# Nanobody substitutions against a DUF1987 domain-containing protein

The target was a DUF1987 domain-containing protein from Bacteroidota.

Target sequence: MKNLVIEGTKYTPEIKSDIQKKEIRFYGSSYPENANEFYQPVYEWVEKYFEKGESVLDVNFYIYYFNTSTSKCFMNLLEILEKNHKADHKINVNWYYSEDDEDSLDSGEKLFMEMDLNFKLIPVDKI

Starting nanobody, numbered sequentially rather than by an antibody scheme: QVQLQESGGGLVQPGGSLRLSCAASGTTSSPIIMGWYRQAPGKERELVASINILGDPEYAESVEGRFTISRDNVKNTLYLQMNSLKPEDTAMYYCRDMIDKSWGQGTQVTVSS

Predicted structure:
Amino acid sequence: MKNLVIEGTKYTPEIKSDIQKKEIRFYGSSYPENANEFYQPVYEWVEKYFEKGESVLDVNFYIYYFNTSTSKCFMNLLEILEKNHKADHKINVNWYYSEDDEDSLDSGEKLFMEMDLNFKLIPVDKI
Amino acid sequence: QVQLQESGGGLVQPGGSLRLSCAASGTTSSPIIMGWYRQAPGKERELVASINILGDPEYAESVEGRFTISRDNVKNTLYLQMNSLKPEDTAMYYCRDMIDKSWGQGTQVTVSS
């Protein structure tokens, strides 16, 4: 299987995986015109990653902003991850946010509050 | 844990140039978001330039157009090219991993006739 590589734009995040580091990383802002179509390759990559026998994944978000349609797509991704977590895979989800960005912190908290996942909110200088 | 080591500071005349380096070493994680800060005598430490995950730079207004931040991912080294130096650029310059919140020990830049 190959790494997922999606280049960032003004409206869509950079999304890159590294199978050797057992990581997928999201960076930037997300308000694509068709969020379901944009995120479909992410779901497929994650499902294939675990189907191929991998048991560890770090999921790292460095997201400035996302809209309601992206929120639904993130929830779908988190459900896929939660299913694999319940299947005894080790999944760590990290939401990084700039210390002065209360909206990003609040958004991260809301995404994960009802999920059975190992989730962290991580304050940093800047993302 | 990332360890940061700055080098390249020194004494230079106004209008001159210097290139600072910050070698990052330590445990496996690549530095993701790095920055250069500076502190002049009697002043607070200030952000000079940063570079994000995409490799996009941001600059303090006071240095924009004169300084260039860059990163060599192979050598795991952050650079600051400083051109057209002015006496007000005199400061201790620090490298920072903005995710780990780690500091280097600093390198002195002095711009004087």

All structures and effects on binding described here were computed predictions, not laboratory measurements.

## CDR2, CDR3 and the target's C-terminal tail

The first variant was L54G+M98F. In CDR2, L54 had rested against the target's E14 and Y27, while M98 in CDR3 lay along the target's D125 and K126, with a backbone hydrogen bond to D125. The pair was expected to help binding and became the baseline. G54 only grazed Y27, F98 kept the methionine's contacts, and the binder's I33 now met the target's Y62. A rigid ring may suit the aliphatic stem of K126, and glycine may give CDR2 room, but their contributions were not separated.

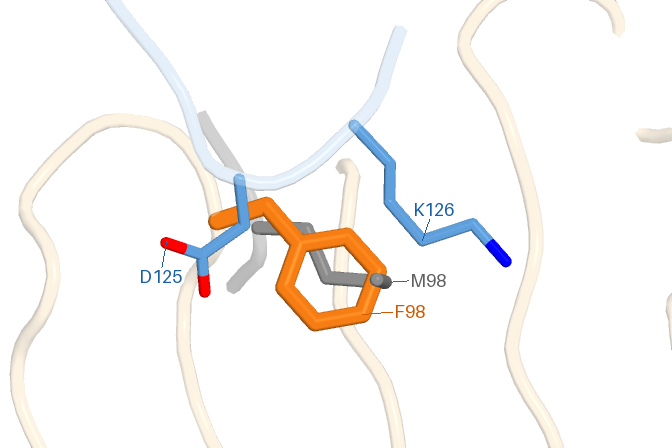
M98F beside the target's D125 and K126, with the old side chain in gray, the new one in orange and target residues in blue. Only one of the repeated predictions is pictured each time, with dashes for its possible hydrogen bonds; the description keeps to bonds found in a majority of the models.

K101L replaced a CDR3 lysine that formed a salt bridge with the target's E99 and leaned on its V124. This was expected to hurt binding badly, and the nanobody could no longer be placed reliably. Leucine can supply nonpolar contact but cannot pair with a carboxylate, so the lost charge was the likely cause.

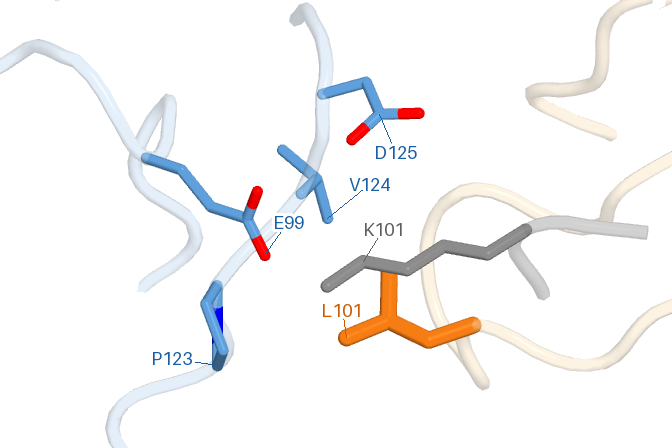
K101L with the target's E99, P123, V124 and D125.

In S29L+F98L, the CDR1 serine had touched the target's K21 and hydrogen-bonded to it through the backbone, and F98 had lain against the target's D125 and K126. The two leucines were expected to hurt considerably. With no dependable arrangement of the complex, the damage could not be traced to either site.

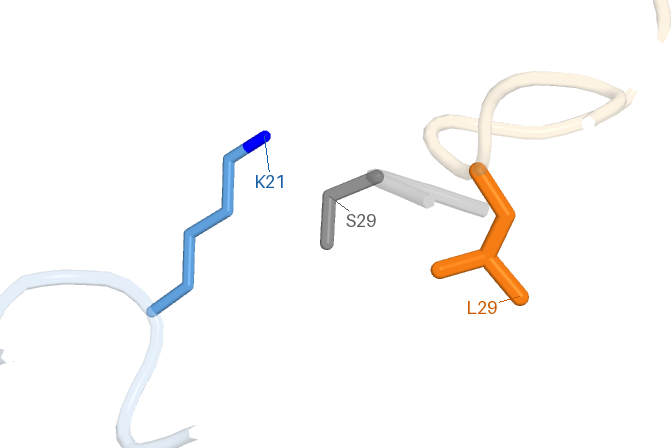
S29L near the target's K21, with the variant superimposed on the earlier design's pose.

G54F+F98Y put a ring where glycine had skimmed the target's Y27 and added a hydroxyl to the ring beside its D125 and K126. The variant was expected to hurt a great deal. Y98 preserved the phenylalanine's contacts, but F54 reached the target's G28, S29 and Y64, and the binder's N52 lost its hydrogen bond to Y27. The bulky residue may have displaced CDR2, although a cost from the hydroxyl could not be excluded.

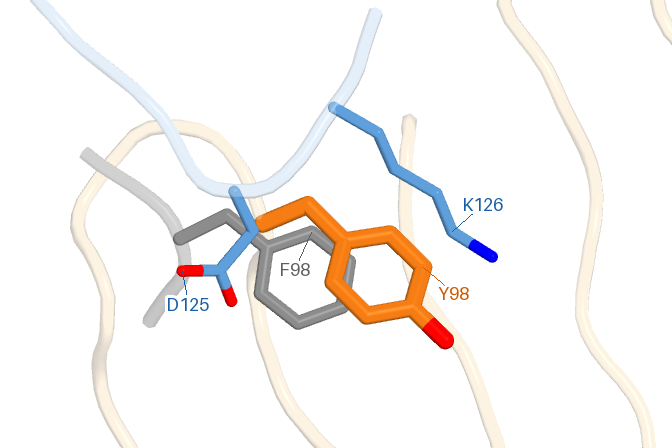
F98Y next to the target's D125 and K126.

## The target's strands and the flanking polar contacts

P31L+I53F altered two residues that met the target's R25. P31 did so from CDR1, while I53 in CDR2 also touched the target's Y27 and Y62 and made a backbone hydrogen bond with its I127. Together they were expected to hurt severely, and no trustworthy complex emerged. Removing proline may have loosened CDR1, or phenylalanine may have been too large for the space by the tyrosines.

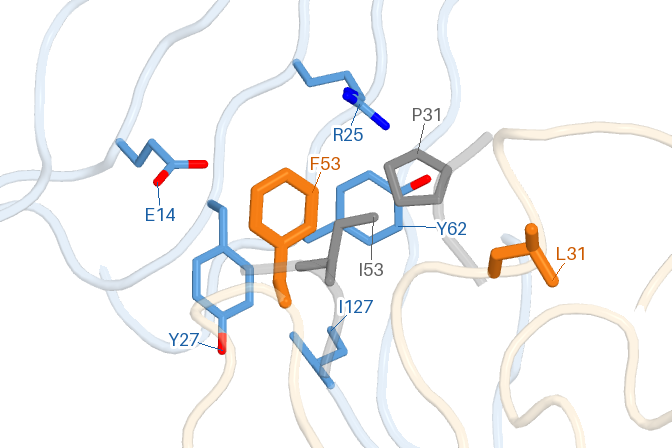
P31L+I53F among the target's E14, R25, Y27, Y62 and I127.

I99F+K101R enlarged two CDR3 side chains. I99 had sat against the target's Y96 and V124, and K101 had paired with its E99 and also touched V124. The change was expected to hurt substantially, and it left the binding mode unresolved. Because arginine keeps the charge, crowding by F99 was a plausible explanation, though an unproven one.

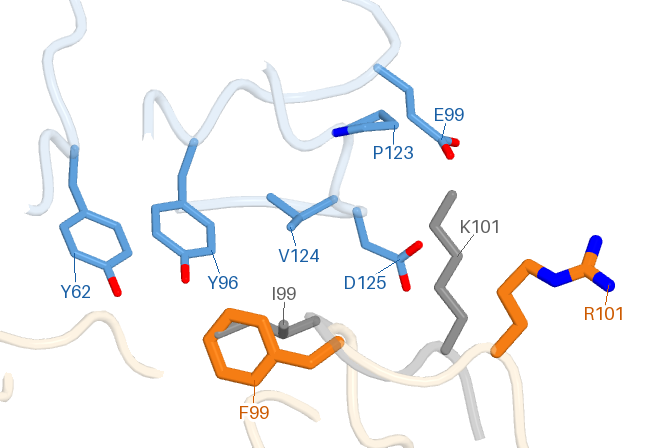
I99F+K101R overlaid on the earlier design's pose, with the target's Y62, Y96, E99, P123, V124 and D125.

S50G+K101R combined the same arginine, in place of the lysine paired with the target's E99, with removal of a CDR2 hydroxyl that hydrogen-bonded to the target's K126. It was expected to hurt markedly. R101 nevertheless touched V124 and formed salt bridges with both E99 and D125, and the binder's E58 came to rest against K126. G50 had no lasting contact. The lost hydrogen bond may have outweighed these gains, but arginine was never tried alone and could have shared the blame.

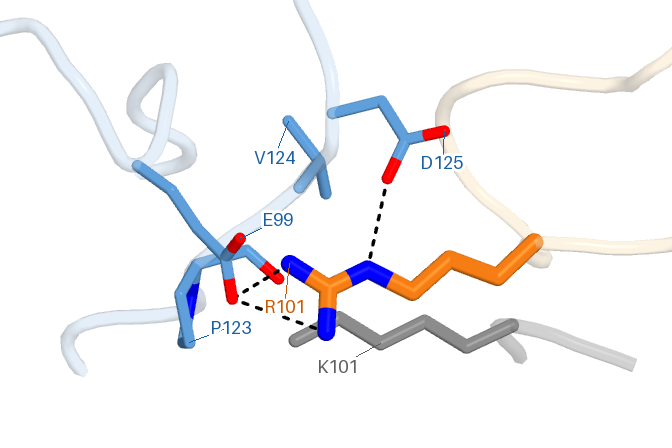
K101R alongside the target's E99, P123, V124 and D125.

S30K+I53E introduced two charges. S30 in CDR1 had brushed the target's E23, and I53 had contacted its R25, Y27, Y62 and I127. Here the substitutions were expected to hurt greatly, with no credible placement of the nanobody. Although opposite charges lay near both sites, a carboxylate against the tyrosine rings would probably be costly to desolvate, and K30 may have been repelled by the target's K21.

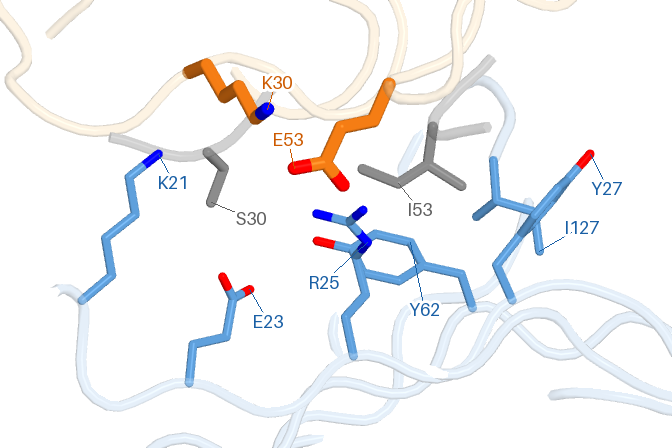
S30K+I53E mapped onto the earlier design's pose, near the target's K21, E23, R25, Y27, Y62 and I127.

## Around the target's Y27, Y62 and Y96

I53V trimmed one carbon from the side chain that touched the target's R25, Y27 and Y62. It was expected to help, and was carried into the baseline. V53 kept both tyrosines, gave up R25 and met the target's I127 through packing instead of a backbone hydrogen bond. The binder's S30 also gained a hydrogen bond to the target's K21. The smaller branched residue may have let the neighboring loops settle better in this background.

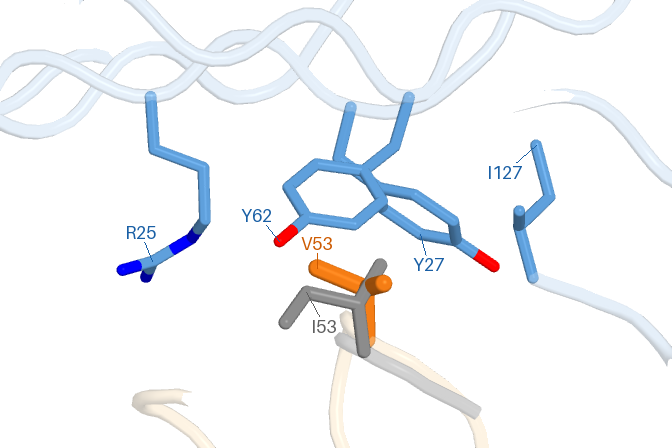
I53V with the target's R25, Y27, Y62 and I127.

S30T+I99L made conservative changes to the serine now bonded to the target's K21 and the isoleucine resting on its Y96 and V124. Even so, the pair was expected to hurt heavily, and the position of the nanobody became uncertain. Threonine adds a methyl beside the hydroxyl and leucine moves a branch outward, so at least one site may depend on exact shape.

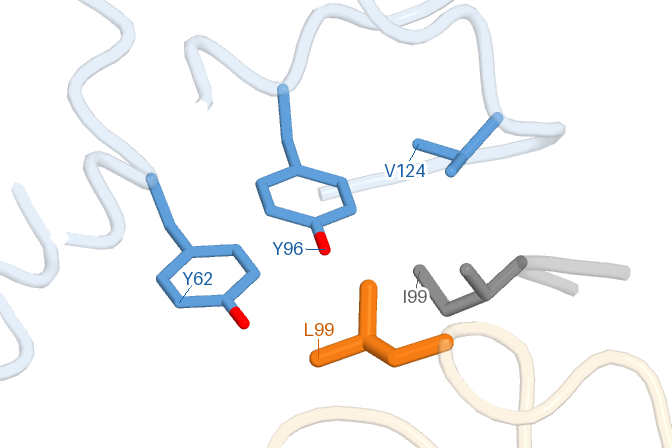
I99L beside the target's Y62, Y96 and V124.

D100E lengthened a CDR3 residue that made no consistent contact with the target. This single substitution was expected to hurt sharply. E100 did not engage the target either, so the contacts offered no explanation. Aspartate may help shape the loop between the binder's I99 and K101.

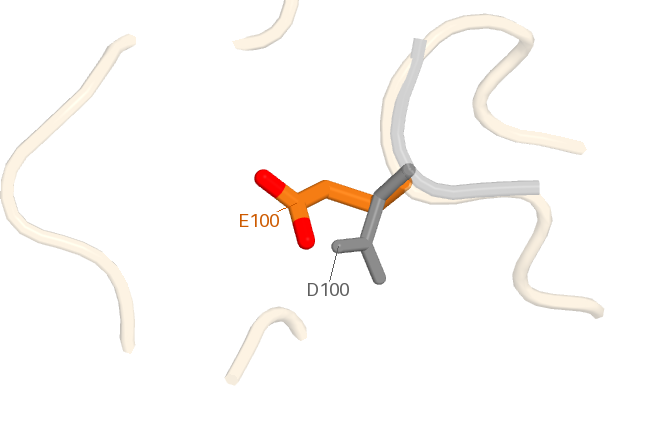
D100E, with no target residue near enough to be shown.

I32L+I33L exchanged adjacent CDR1 isoleucines for their isomer. In the baseline, I32 had no persistent partner on the target and I33 touched the target's Y62. The variant was expected to help, and it became the new baseline. L32 remained unengaged, while L33 lay against the target's I127 instead of Y62. Leucine may have fitted this hydrophobic terminal residue better, although an effect of L32 on the loop was equally possible.

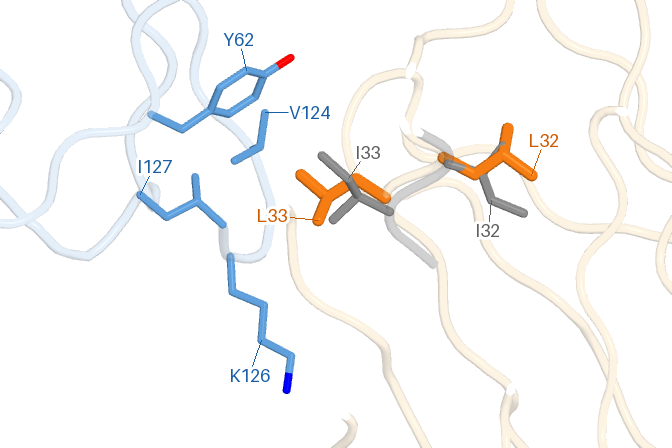
I32L+I33L near the target's Y62, V124, K126 and I127.

V53I restored isoleucine where valine touched the target's Y27, Y62 and I127. It was expected to make little difference, and valine was retained. I53 kept the tyrosines and again met I127 through a backbone hydrogen bond. Valine's earlier advantage therefore seemed to depend on context, with either residue acceptable once CDR1 carried the leucines.

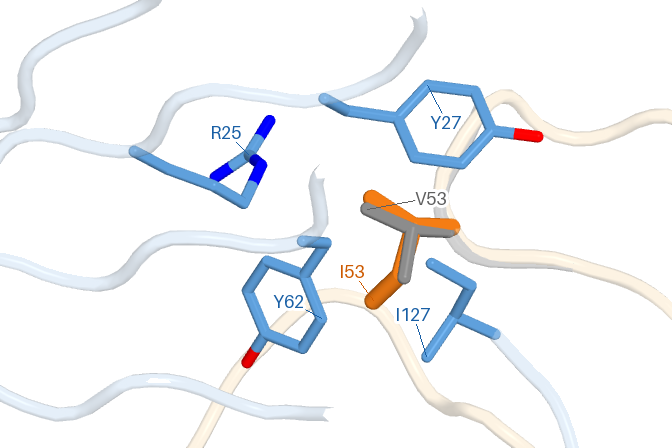
V53I among the target's R25, Y27, Y62 and I127.

L33M+G54L changed the leucine against the target's I127 and the glycine that lightly touched its E14 and Y27. This combination was expected to hurt, though less drastically than the earlier setbacks. M33 moved to the target's Y62, and L54 regained its original contacts with E14 and Y27. Elsewhere, the binder's S30 lost its hydrogen bond to K21, V53 lost I127 and I99 lost Y96. Such scattered losses suggested that the nanobody had shifted as a whole, which either substitution could have caused.

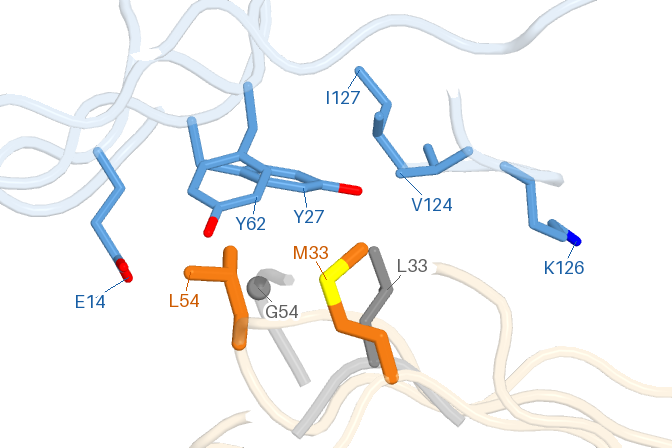
L33M+G54L with the target's E14, Y27, Y62, V124, K126 and I127.

## The contacts with the target's D125 and K126

F98L, made alone, removed the ring lying against the target's D125 and K126. It was expected to hurt strongly. L98 kept D125 and the backbone hydrogen bond but no longer reached K126. The binder's L32 and L33 picked up the target's R25 and Y62, respectively, while S30 lost K21, P31 lost R25 and V53 lost I127. Both methionine and phenylalanine had reached K126, so leucine's shorter reach probably unsettled the interface. The same substitution might have been enough to explain the result of S29L+F98L.

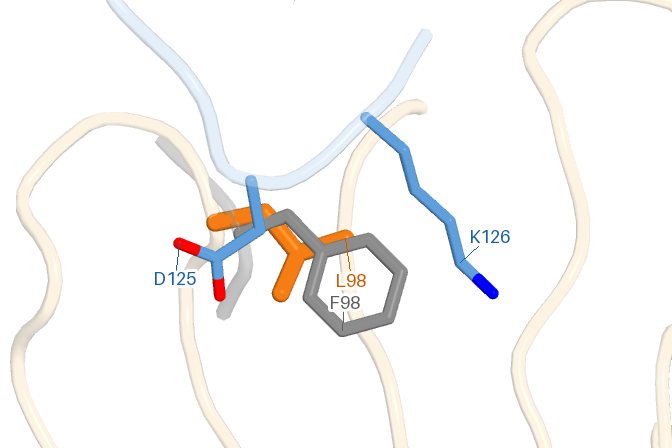
F98L next to the target's D125 and K126.

F98K+I99W replaced that same ring together with the isoleucine against the target's Y96 and V124. The pair was expected to hurt profoundly, and the predicted complex was too uncertain to interpret. Lysine would place a positive charge beside the target's K126, and tryptophan may have overfilled the isoleucine's site.

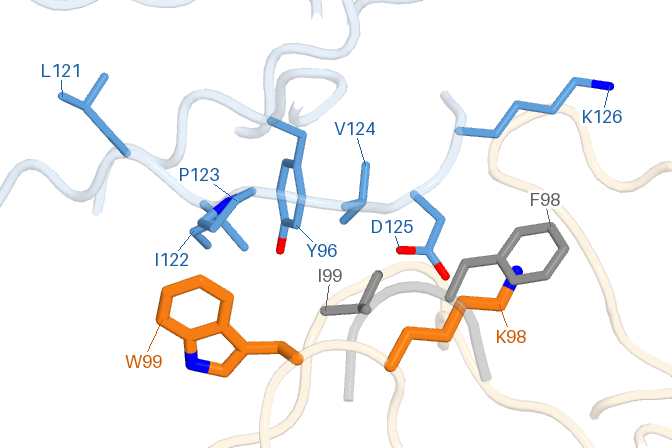
F98K+I99W beside the target's Y96, L121, I122, P123, V124, D125 and K126.

V53Q+E58H changed the CDR2 valine touching the target's Y27, Y62 and I127, and the glutamate that formed a salt bridge with its K126. These substitutions were expected to hurt badly, and gave no well-defined binding mode. Glutamine would bring a polar amide into a largely nonpolar contact, and histidine lacks the negative charge that complemented K126, so both were plausible causes.

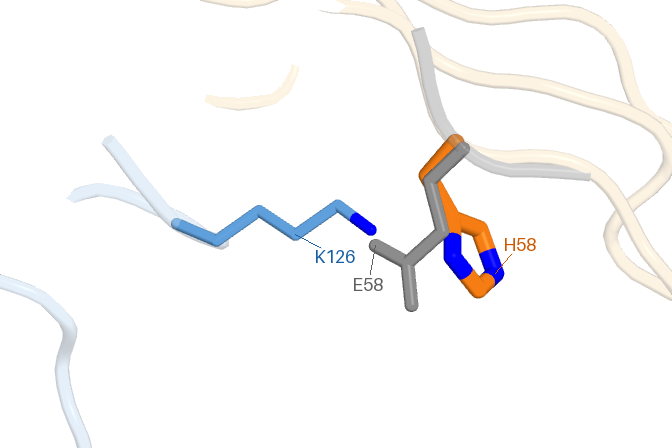
E58H near the target's K126, with the variant superimposed on the earlier design's pose.

## What the target wants from a binder

The best design overall carried I32L+I33L+I53V+L54G+M98F. Its interface was modelled with confidence, and it was predicted to bind far better than the starting nanobody.

Final sequence: QVQLQESGGGLVQPGGSLRLSCAASGTTSSPLLMGWYRQAPGKERELVASINVGGDPEYAESVEGRFTISRDNVKNTLYLQMNSLKPEDTAMYYCRDFIDKSWGQGTQVTVSS

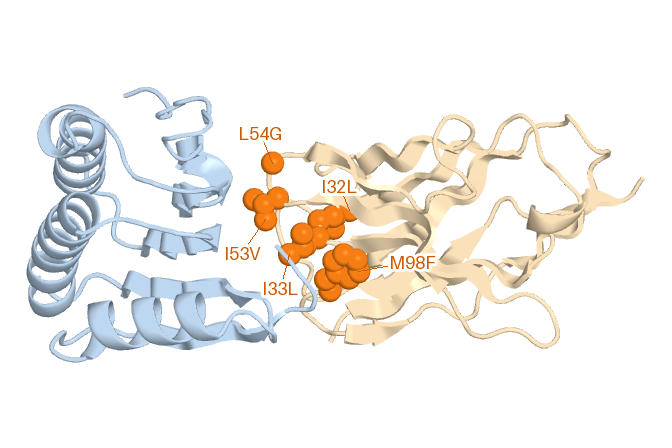
The whole final complex, with the target in pale blue, the binder in pale orange and the side chains that differ from the start as orange spheres.

The predictions favored a binder that surrounded the target's C-terminal stretch, V124 to I127, with nonpolar contacts and complementary charges. On the binder, F98 bonded to D125 through the backbone and lay against K126, S50 and E58 supplied a hydroxyl and a carboxylate for K126, R96 paired with D125, and K101 paired with the target's E99. Single substitutions supported phenylalanine over leucine at 98, lysine over leucine at 101 and aspartate over glutamate at 100. Support for S50 and E58 came from combined changes, and R96 was never varied.

Against the target's tyrosines and I127, the predictions favored modest aliphatic side chains on the binder: valine or isoleucine at 53, isoleucine at 99, and leucine at 33 accompanied by L32. Glycine was preferred at 54, although only in combination with other changes. The binder's N52 hydrogen-bonded to the target's Y27, while S30 and P31 held the edge at K21 and R25.

The predictions disfavored variants with aromatic bulk at binder positions 53, 54 or 99, polar or charged residues at 53, or fewer polar partners for the target's K126 and E99, though most of that evidence came from paired substitutions. They also argued against assuming that a conservative change was harmless, even at a residue that did not touch the target.